Q: How can an antibody grip a site where leucines and tyrosines lie among charged side chains and loop backbone? The target is an XRE-family helix-turn-helix transcriptional regulator from Paenibacillus.

Target: MNATPAYLKNTLRSLRVRLGLSQKDAAKMLGISDATLRIWEEDSTKISQKKVWEIERIYYTKQDFIFFGPESAFSEILQRQAVLDKN

Starting antibody Fv, numbered sequentially along each chain: VH: EVQLVQSGAEVKKPGESLKISCKGSGYTFTNSWIGWVRQMPGKGLEWMGVINPGNSDTRYSPSFQGQVTISADKSISTAYLQWSSLKASDTAMYYCARSKMYGLGGYPNFQFDVWGKGTTVTVSS VL: QSVLTQPPSASGTPGQRVTISCSGSSSNIGPTLVYWYQQLPGTAPKLFIYRQFFRPSGVPDRFSGSKSGTSASLAISGLRSEDEADYYCAAEDYSLETLVFGTGTKVTVL

Folding the sequences together gives this model.
């Protein structure tokens, strides 16, 4: 099964901000602490599949369109893609 | 003003077919899900299903799967609820309601912020 | 078969706080979004709470929603006569992308 191209994906931080949710409100909706959500937004690699399903419903986004991994890695992927598109 | 205008009351006999309508106005019809909700006399609300009018993606409650047909005609901003053969137990109020689409991937949501006034359906011999 | 259970009735005098419970499960309220609807006699339902605890514009801030585990709650502070209505919770089933309504609670203002 082919992965969704990176430019169609969003990080947890971007999805939360797009919905206008504070970290506090989003953490409350997910049943986790603010600190846990901040950790997940920095690096979403180790989120359990059960919590991924909750994230899908709470952020209205199927996991195929969510980037899981370090936030900085995604930023680098997008920056690299922007350079290639200009060429 | 965003509105959902439902077709008028229906009095039918068991075995007859019926198609009731819900016309949206004041917004882009294909940017929202349309849901149908049944309320039997003196009873609570029951979710029947939803449709994305833009691509006809349709989801049914298990209790109503195969019992009704939900459809839409986006060219006239109208959704439909249809029975091929009515039963007396179909006597109820039927509401349509819309929810805005959010997110990526076309996920249905159930934040019904606009409701029609309902269509009363009476099925009796 | 998801069912959200509510008490059939609740009552209070003007100014009191009334709380309506909504009991669900790990397949609906636990992992999904919760909504509350008010239905005044003879009218269509109206959205009062969405995504657990947000209010649409025009809904008074004396209405508040909360969720804990597999249960949700609607609180009405400063009860007024116009709050006399039926209240329904609703939650999604995350695996089927379906909605389940609660059994409904009739609030009476004494």
């Amino acid at each position: 099964m082919n992965a969704t191209p990176a430019y169609l994906k969003n990080t947890l931080r971007s999805l939360r901000v797009r919905l206008g949710l504070s970290q506090k409100d989003a953490a409350k909706m997910l049943g986790i602490s603010d600190a846990t959500l901040r950790i997940w937004e920095e690096d979403s690699t180790k989120i359990s599949q059960k919590k991924v399903w909750e994230i899908e419903r709470i952020y209205y986004t199927k996991q195929d369109f969510i980037f899981f991994g370090p936030e900085s890695a995604f930023s680098e992927i997008l920056q690299r893609q922007a350079v290639l598109d200009k060429n | 003003e965003v509105q959902l205008v439902q077709s008028g009351a229906e009095v039918k006999k068991p075995g007859e077919s019926l198609k009731i309508s819900c016309k949206g106005s004041g917004y882009t019809f294909t940017n929202s899900w349309i849901g149908w909700v049944r309320q039997m006399p003196g009873k609570g609300l029951e979710w029947m299903g939803v449709i994305n009018p833009g691509n006809s993606d349709t989801r049914y409650s298990p209790s109503f799967q195969g019992q009704v047909t939900i459809s839409a005609d986006k060219s006239i901003s109208t959704a439909y609820l249809q029975w091929s053969s009515l039963k007396a137990s179909d006597t109820a109020m039927y509401y349509c309601a819309r929810s805005k689409m959010y997110g990526l991937g076309g996920y249905p949501n159930f934040q019904f912020d606009v409701w029609g006034k309902g269509t009363t359906v009476t099925v009796s011999s | 078969q998801s069912v959200l259970t509510q008490p059939p009735s609740a009552s209070g005098t003007p100014g009191q706080r009334v709380t309506i419970s909504c009991s669900g499960s790990s397949s609906n309220i636990g992992p999904t979004l919760v909504y509350w609807y008010q239905q005044l006699p003879g009218t269509a339902p109206k959205l009062f709470i969405y995504r657990q605890f947000f209010r649409p514009s025009g809904v008074p801030d004396r209405f508040s929603g909360s969720k804990s585990g597999t249960s949700a709650s609607l609180a009405i502070s400063g009860l007024r006569s116009e709050d006399e209505a039926d209240y329904y919770c609703a939650a999604e089933d995350y695996s089927l992308e379906t909605l389940v309504f609660g059994t409904g609670t009739k609030v009476t203002v004494l």

A: It has to cover oily surface while giving buried polar groups partners. All structures and outcomes here are computed, with no laboratory measurement behind them.

Q: Light-chain Phe53 rests against target Asp25, Lys28 and Met29. Does Phe53 to Tyr retain, exceed or fall short of the starting design's binding?

A: It falls short in the prediction. No reliable pose emerges, so the hydroxyl's cost is unexplained.

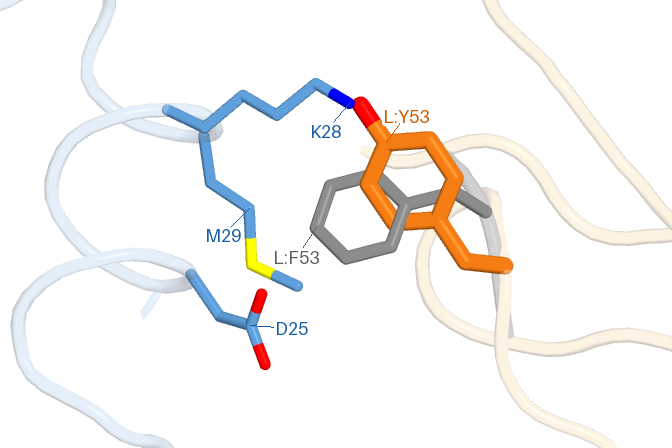
Light-chain Phe53 to Tyr near Asp25, Lys28 and Met29, with the old side chain gray, the new orange and target residues blue. Each close-up shows one of several predicted models, with close polar atoms joined by dashes; only those that persist from model to model count as bonds in the text.

Q: Heavy-chain Gly103 grazes target Arg18, Tyr60 and Thr61. What would you expect from Gly103 to Leu?

A: Expect roughly unchanged binding. Leucine reaches target Leu15 and Arg18, but contacts elsewhere shift both ways, perhaps cancelling the gain.

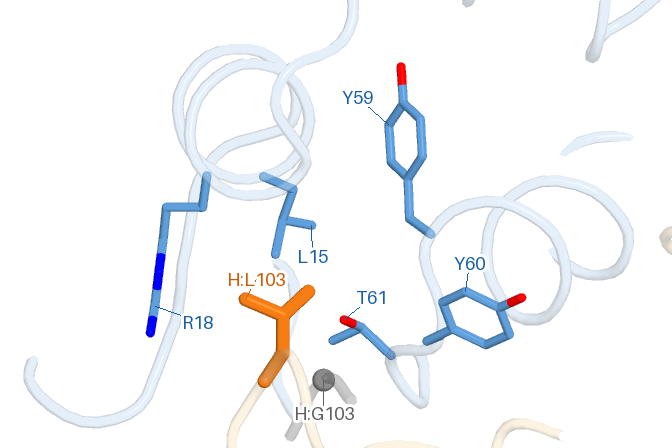
Heavy-chain Gly103 to Leu, with target Leu15, Arg18 and Tyr60.

Q: Heavy-chain Leu104 skims several target residues, including Leu8 and Phe65. Does Leu104 to Ile make the antibody stick better?

A: No, predicted binding stays about level. Isoleucine settles against target Phe65, but the replacement is not kept.

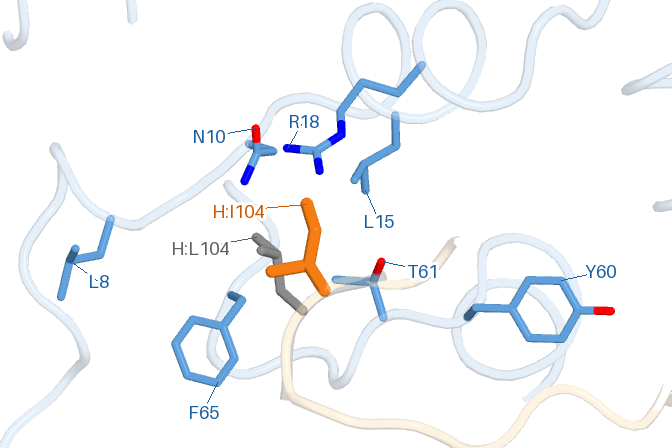
Heavy-chain Leu104 to Ile, with target Leu8 and Phe65.

Q: One mutant combines heavy-chain Tyr102 to Arg and Gly103 to Met with light-chain Phe53 to His and Tyr94 to Gly. Tyr102 contacts target Tyr60, Tyr94 contacts target Trp53 and Arg57, and the others sit as before. How does it compare?

A: It is predicted to fall short, with no dependable pose. Losing three aromatic contacts may matter, but no single replacement can be blamed.

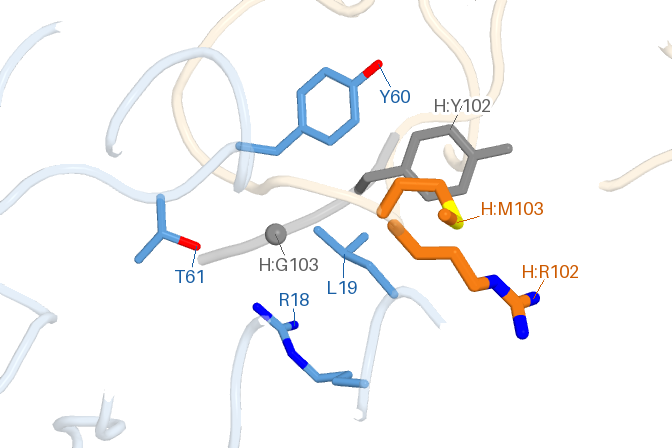
Heavy-chain Gly103 to Met and Tyr102 to Arg, laid on the earlier pose near target Arg18, Leu19 and Tyr60.

Q: What about heavy-chain Gly103, with its faint contacts, to Phe?

A: Expect stronger binding, probably; this becomes the current lead. The ring meets target Leu15, Arg18, Leu19 and Tyr60. Heavy-chain Leu104 gains target Leu8, while heavy-chain Gly105 and Tyr107 form backbone hydrogen bonds with target Lys62 and Tyr60, respectively. The ring may help seat the whole CDR-H3 loop.

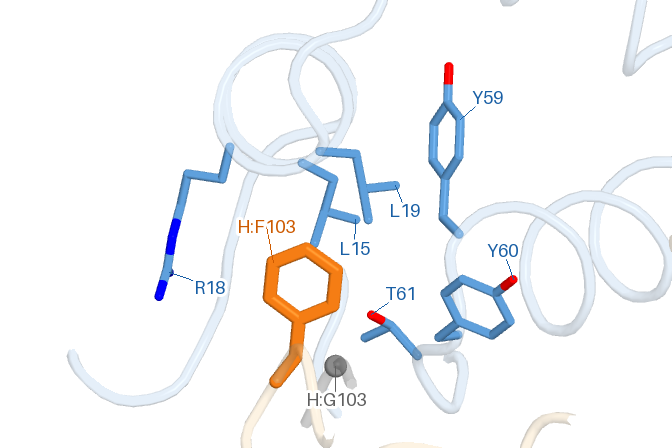
Heavy-chain Gly103 to Phe, with target Leu15, Arg18, Leu19 and Tyr60.

Q: Heavy-chain Tyr107 lies against target Glu56, Arg57 and Tyr60 through Lys62. Does Tyr107 to Ser improve binding?

A: No, predicted binding worsens and the pose becomes uncertain. Serine may offer too little surface to support the loop.

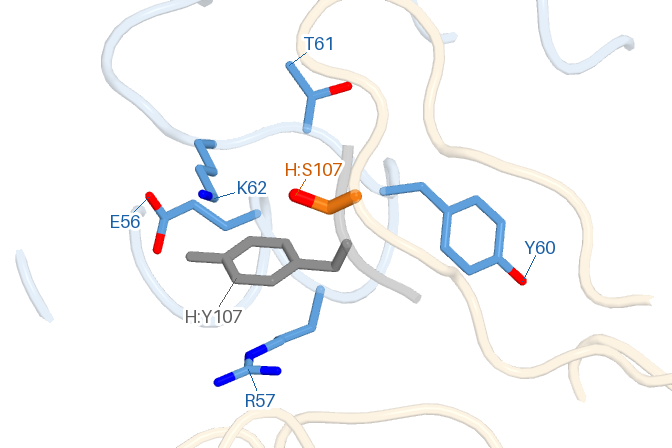
Heavy-chain Tyr107 to Ser, laid on the earlier pose near target Glu56, Arg57 and Tyr60.

Q: Heavy-chain Gln111 only brushes target Tyr60. Where does Gln111 to Glu stand against the current lead?

A: It exceeds it in the prediction and is kept. Glutamate presses against Tyr60 and hydrogen-bonds to it, plausibly because a carboxylate accepts a tyrosine hydroxyl's hydrogen bond more strongly than an amide does.

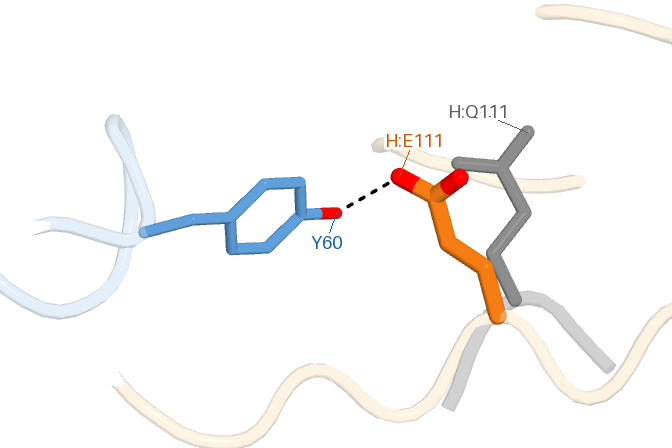
Heavy-chain Gln111 to Glu, with target Tyr60.

Q: Heavy-chain Tyr102 covers target Leu19 and Tyr60. Light-chain Arg51 touches target Met29 and hydrogen-bonds to Leu19's backbone. What follows from Tyr102 to Val with Arg51 to Ile?

A: Expect much weaker binding, without a credible pose. Both side chains shorten and isoleucine cannot supply that bond, though their effects are inseparable.

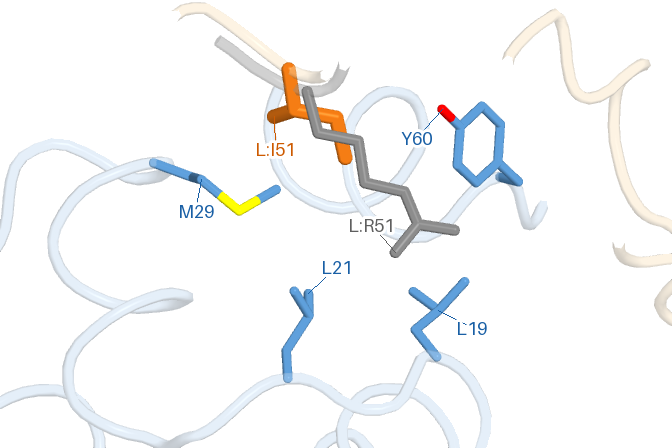
Light-chain Arg51 to Ile, with target Leu19, Met29 and Tyr60.

Q: Light-chain Leu33 sits against target Met29, Ile58 and Tyr60. Does Leu33 to Trp tighten the grip?

A: Yes, modelled binding improves, and it carries forward. Tryptophan keeps those contacts, adds target Leu21 and hydrogen-bonds to Ile58's backbone. Indole probably suits this oily patch by offering both a broad face and an NH donor. Heavy-chain Arg59 also loses its close approach to the like-charged target Lys62.

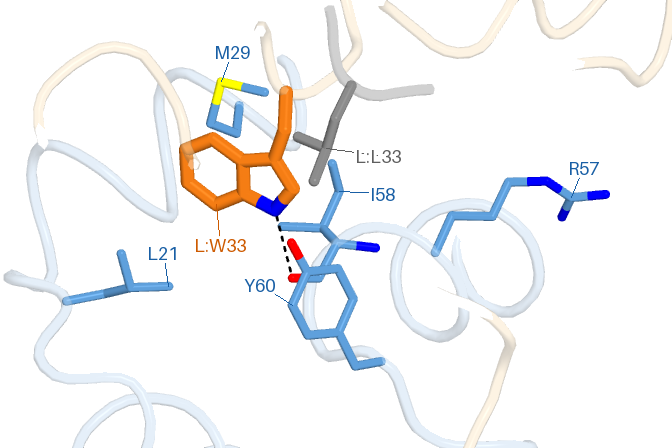
Light-chain Leu33 to Trp, with target Leu21, Met29, Ile58 and Tyr60.

Q: Light-chain Arg51 now lies against target Leu19 and Tyr60, still bonding to Leu19's backbone. Does Arg51 to His match the current lead?

A: It falls far short in the prediction. Histidine contacts and hydrogen-bonds to Tyr60 but loses Leu19, and heavy-chain Glu111 loses its bond to Tyr60. Arginine's reach seems important.

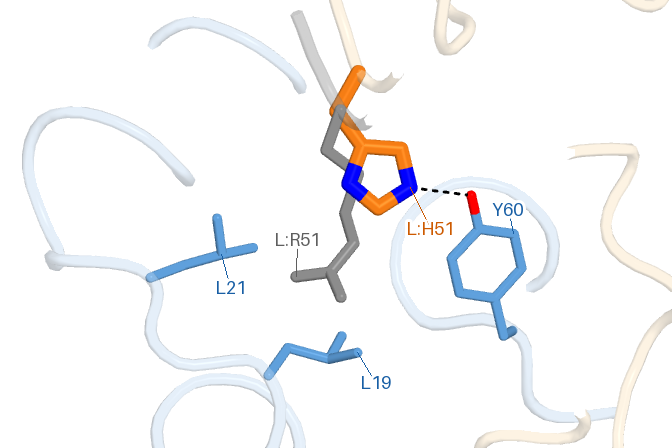
Light-chain Arg51 to His, with target Leu19, Leu21 and Tyr60.

Q: Take heavy-chain Leu104 to Pro and Tyr107 to Thr, with light-chain Phe53 to Tyr and Tyr94 to Met. On the target, Leu104 touches Leu8 and Phe65, Tyr107 spans Glu56 to Lys62, Phe53 grazes Asp25, and Tyr94 meets Glu54 and Arg57. What would you expect?

A: Stronger binding, probably, and all four are kept. Pro104 preserves its position's contacts, Met94 retains Arg57, and Tyr53, unfavorable alone earlier, just skims Asp25. Thr107 gives up Arg57 but hydrogen-bonds to the backbones of Glu56 and Thr61. Proline and threonine may stiffen the loop, though the credit belongs to the group.

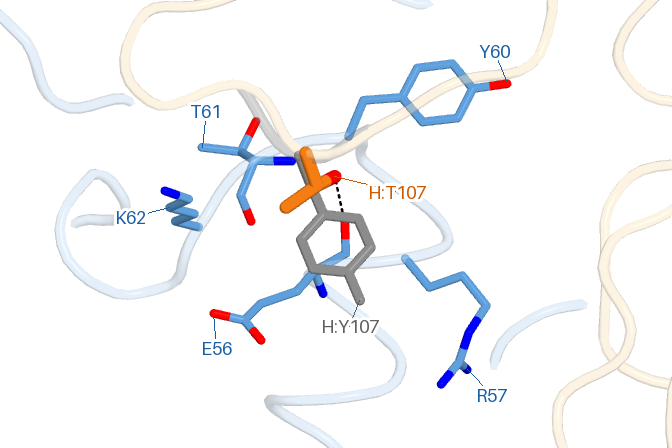
Heavy-chain Tyr107 to Thr, with target Glu56, Tyr60, Thr61 and Lys62.

Q: Light-chain Tyr53 skims target Asp25, and light-chain Phe54 rests on target Leu21. Does Tyr53 to Trp with Phe54 to Leu help?

A: No, predicted binding is far worse. Trp53 leans on Asp25, but Leu54 has no lasting contact, and heavy-chain Thr107 stops packing against target Tyr60. Uncovering Leu21 is one possible cause.

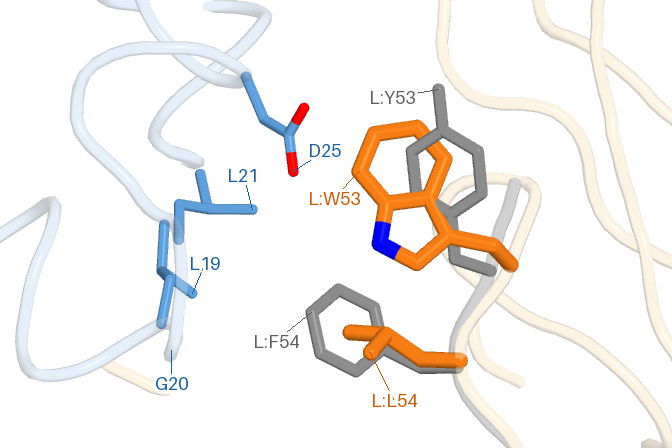
Light-chain Phe54 to Leu and Tyr53 to Trp, with target Leu21 and Asp25.

Q: Consider heavy-chain Phe103 to Arg, Thr107 to Leu and Asn109 to Ile, plus light-chain Thr32 to Ile. On the target, Phe103 covers Leu15, Arg18 and Leu19, Thr107 bonds to backbone, Asn109 touches Tyr60, and Thr32 grazes Met29 and Arg57. Does the mutant retain binding?

A: It is predicted to fall far short, with no trustworthy pose. Placing arginine beside target Arg18 and removing threonine's hydroxyl are both suspects, neither isolated.

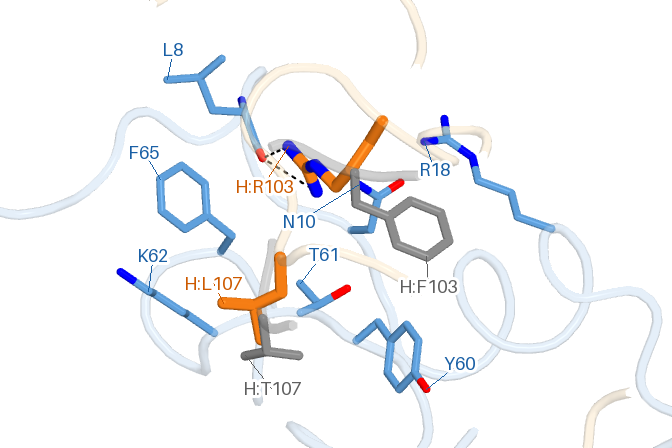
Heavy-chain Phe103 to Arg and Thr107 to Leu, with target Arg18, Tyr60 and Thr61.

Q: Heavy-chain Gly105 shares a backbone hydrogen bond with target Lys62. What should Gly105 to Asp do?

A: Expect much weaker binding, with no convincing pose. Although aspartate could in principle pair with lysine, this spot probably needs glycine's small size or backbone freedom.

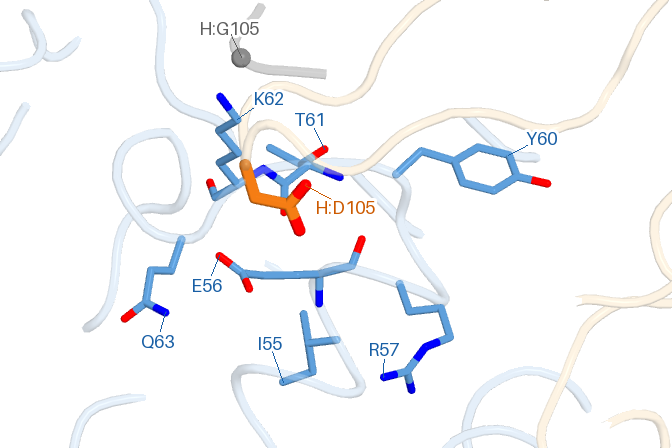
Heavy-chain Gly105 to Asp, laid on the earlier pose near target Glu56, Thr61 and Lys62.

Q: Heavy-chain Gly106 brushes target Tyr60 and Lys62, and light-chain Tyr35 hydrogen-bonds to that Tyr60. Does Gly106 to Ala with Tyr35 to His bind better?

A: Yes, according to the prediction, and both stay. Ala106 touches as lightly as before and His35 loses the bond, so the contacts do not explain the gain.

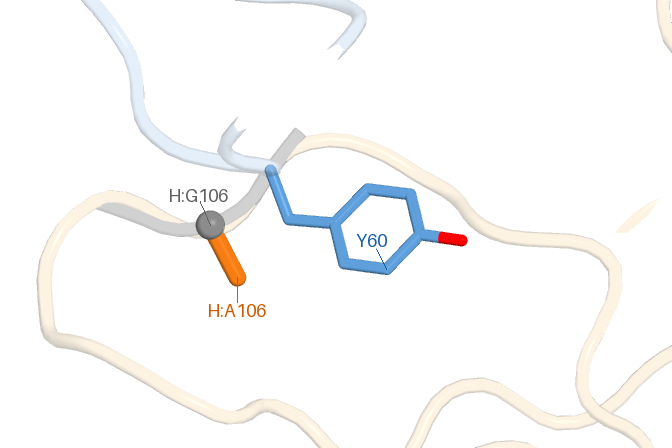
Heavy-chain Gly106 to Ala, with target Tyr60.

Q: Heavy-chain Phe103 still covers target Leu15, Arg18 and Leu19. How does Phe103 to Ala compare with the current lead?

A: It roughly retains predicted binding and is not adopted. Alanine keeps only Arg18. Heavy-chain Tyr102 gains a backbone hydrogen bond to Arg18, while heavy-chain Thr107 loses its bond to target Glu56. The ring helped earlier, but later replacements may now hold the loop without it.

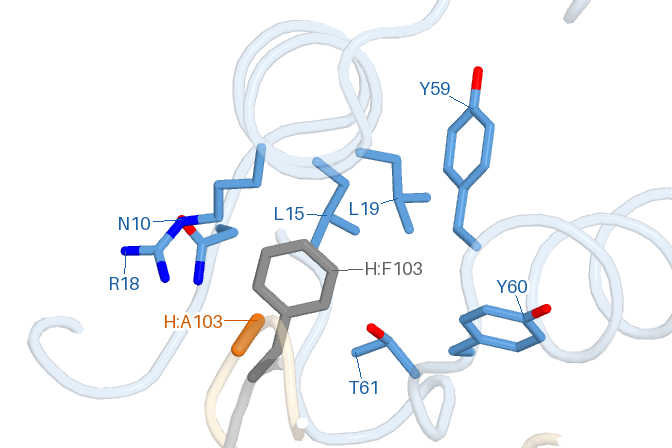
Heavy-chain Phe103 to Ala, with target Leu15, Arg18 and Leu19.

Q: Which design comes out best?

A: The one carrying heavy-chain Phe103, Pro104, Ala106, Thr107 and Glu111, with light-chain Trp33, His35, Tyr53 and Met94. Its modelled interface is confident, and its predicted binding is far better than the starting design's.

Final design: VH: EVQLVQSGAEVKKPGESLKISCKGSGYTFTNSWIGWVRQMPGKGLEWMGVINPGNSDTRYSPSFQGQVTISADKSISTAYLQWSSLKASDTAMYYCARSKMYFPGATPNFEFDVWGKGTTVTVSS VL: QSVLTQPPSASGTPGQRVTISCSGSSSNIGPTWVHWYQQLPGTAPKLFIYRQYFRPSGVPDRFSGSKSGTSASLAISGLRSEDEADYYCAAEDMSLETLVFGTGTKVTVL

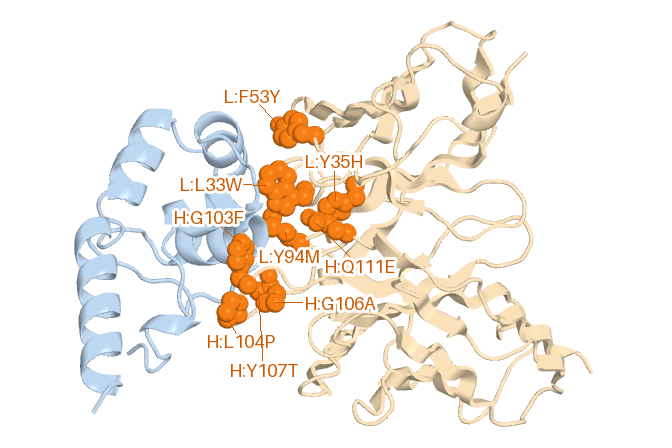
The final complex, with the target pale blue, the antibody pale orange and changed side chains as orange spheres.

Q: What does this target want from a binder?

A: The predictions favor surrounding target Tyr60 with heavy-chain Tyr102, Thr107, Asn109 and a hydrogen-bond acceptor, Glu111, alongside light-chain Trp33 and Arg51. Those last two also reach target backbone, favoring a large aromatic donor at 33 and a long donor at 51. Heavy-chain Gly105 and Thr107 fasten the loop to target backbone around Tyr60 and Lys62.

Nonpolar side chains suit the flanks: heavy-chain 104 against target Leu8 and Phe65, light-chain Phe54 against target Leu21, and heavy-chain Phe103 against target Leu15 and Leu19, though that ring becomes dispensable.

The predictions argue against shortening light-chain Arg51, or putting aspartate at heavy-chain 105 or serine at heavy-chain 107. Removing the rings of heavy-chain Tyr102 or light-chain Phe54 also looks risky, although that evidence comes only from combined replacements.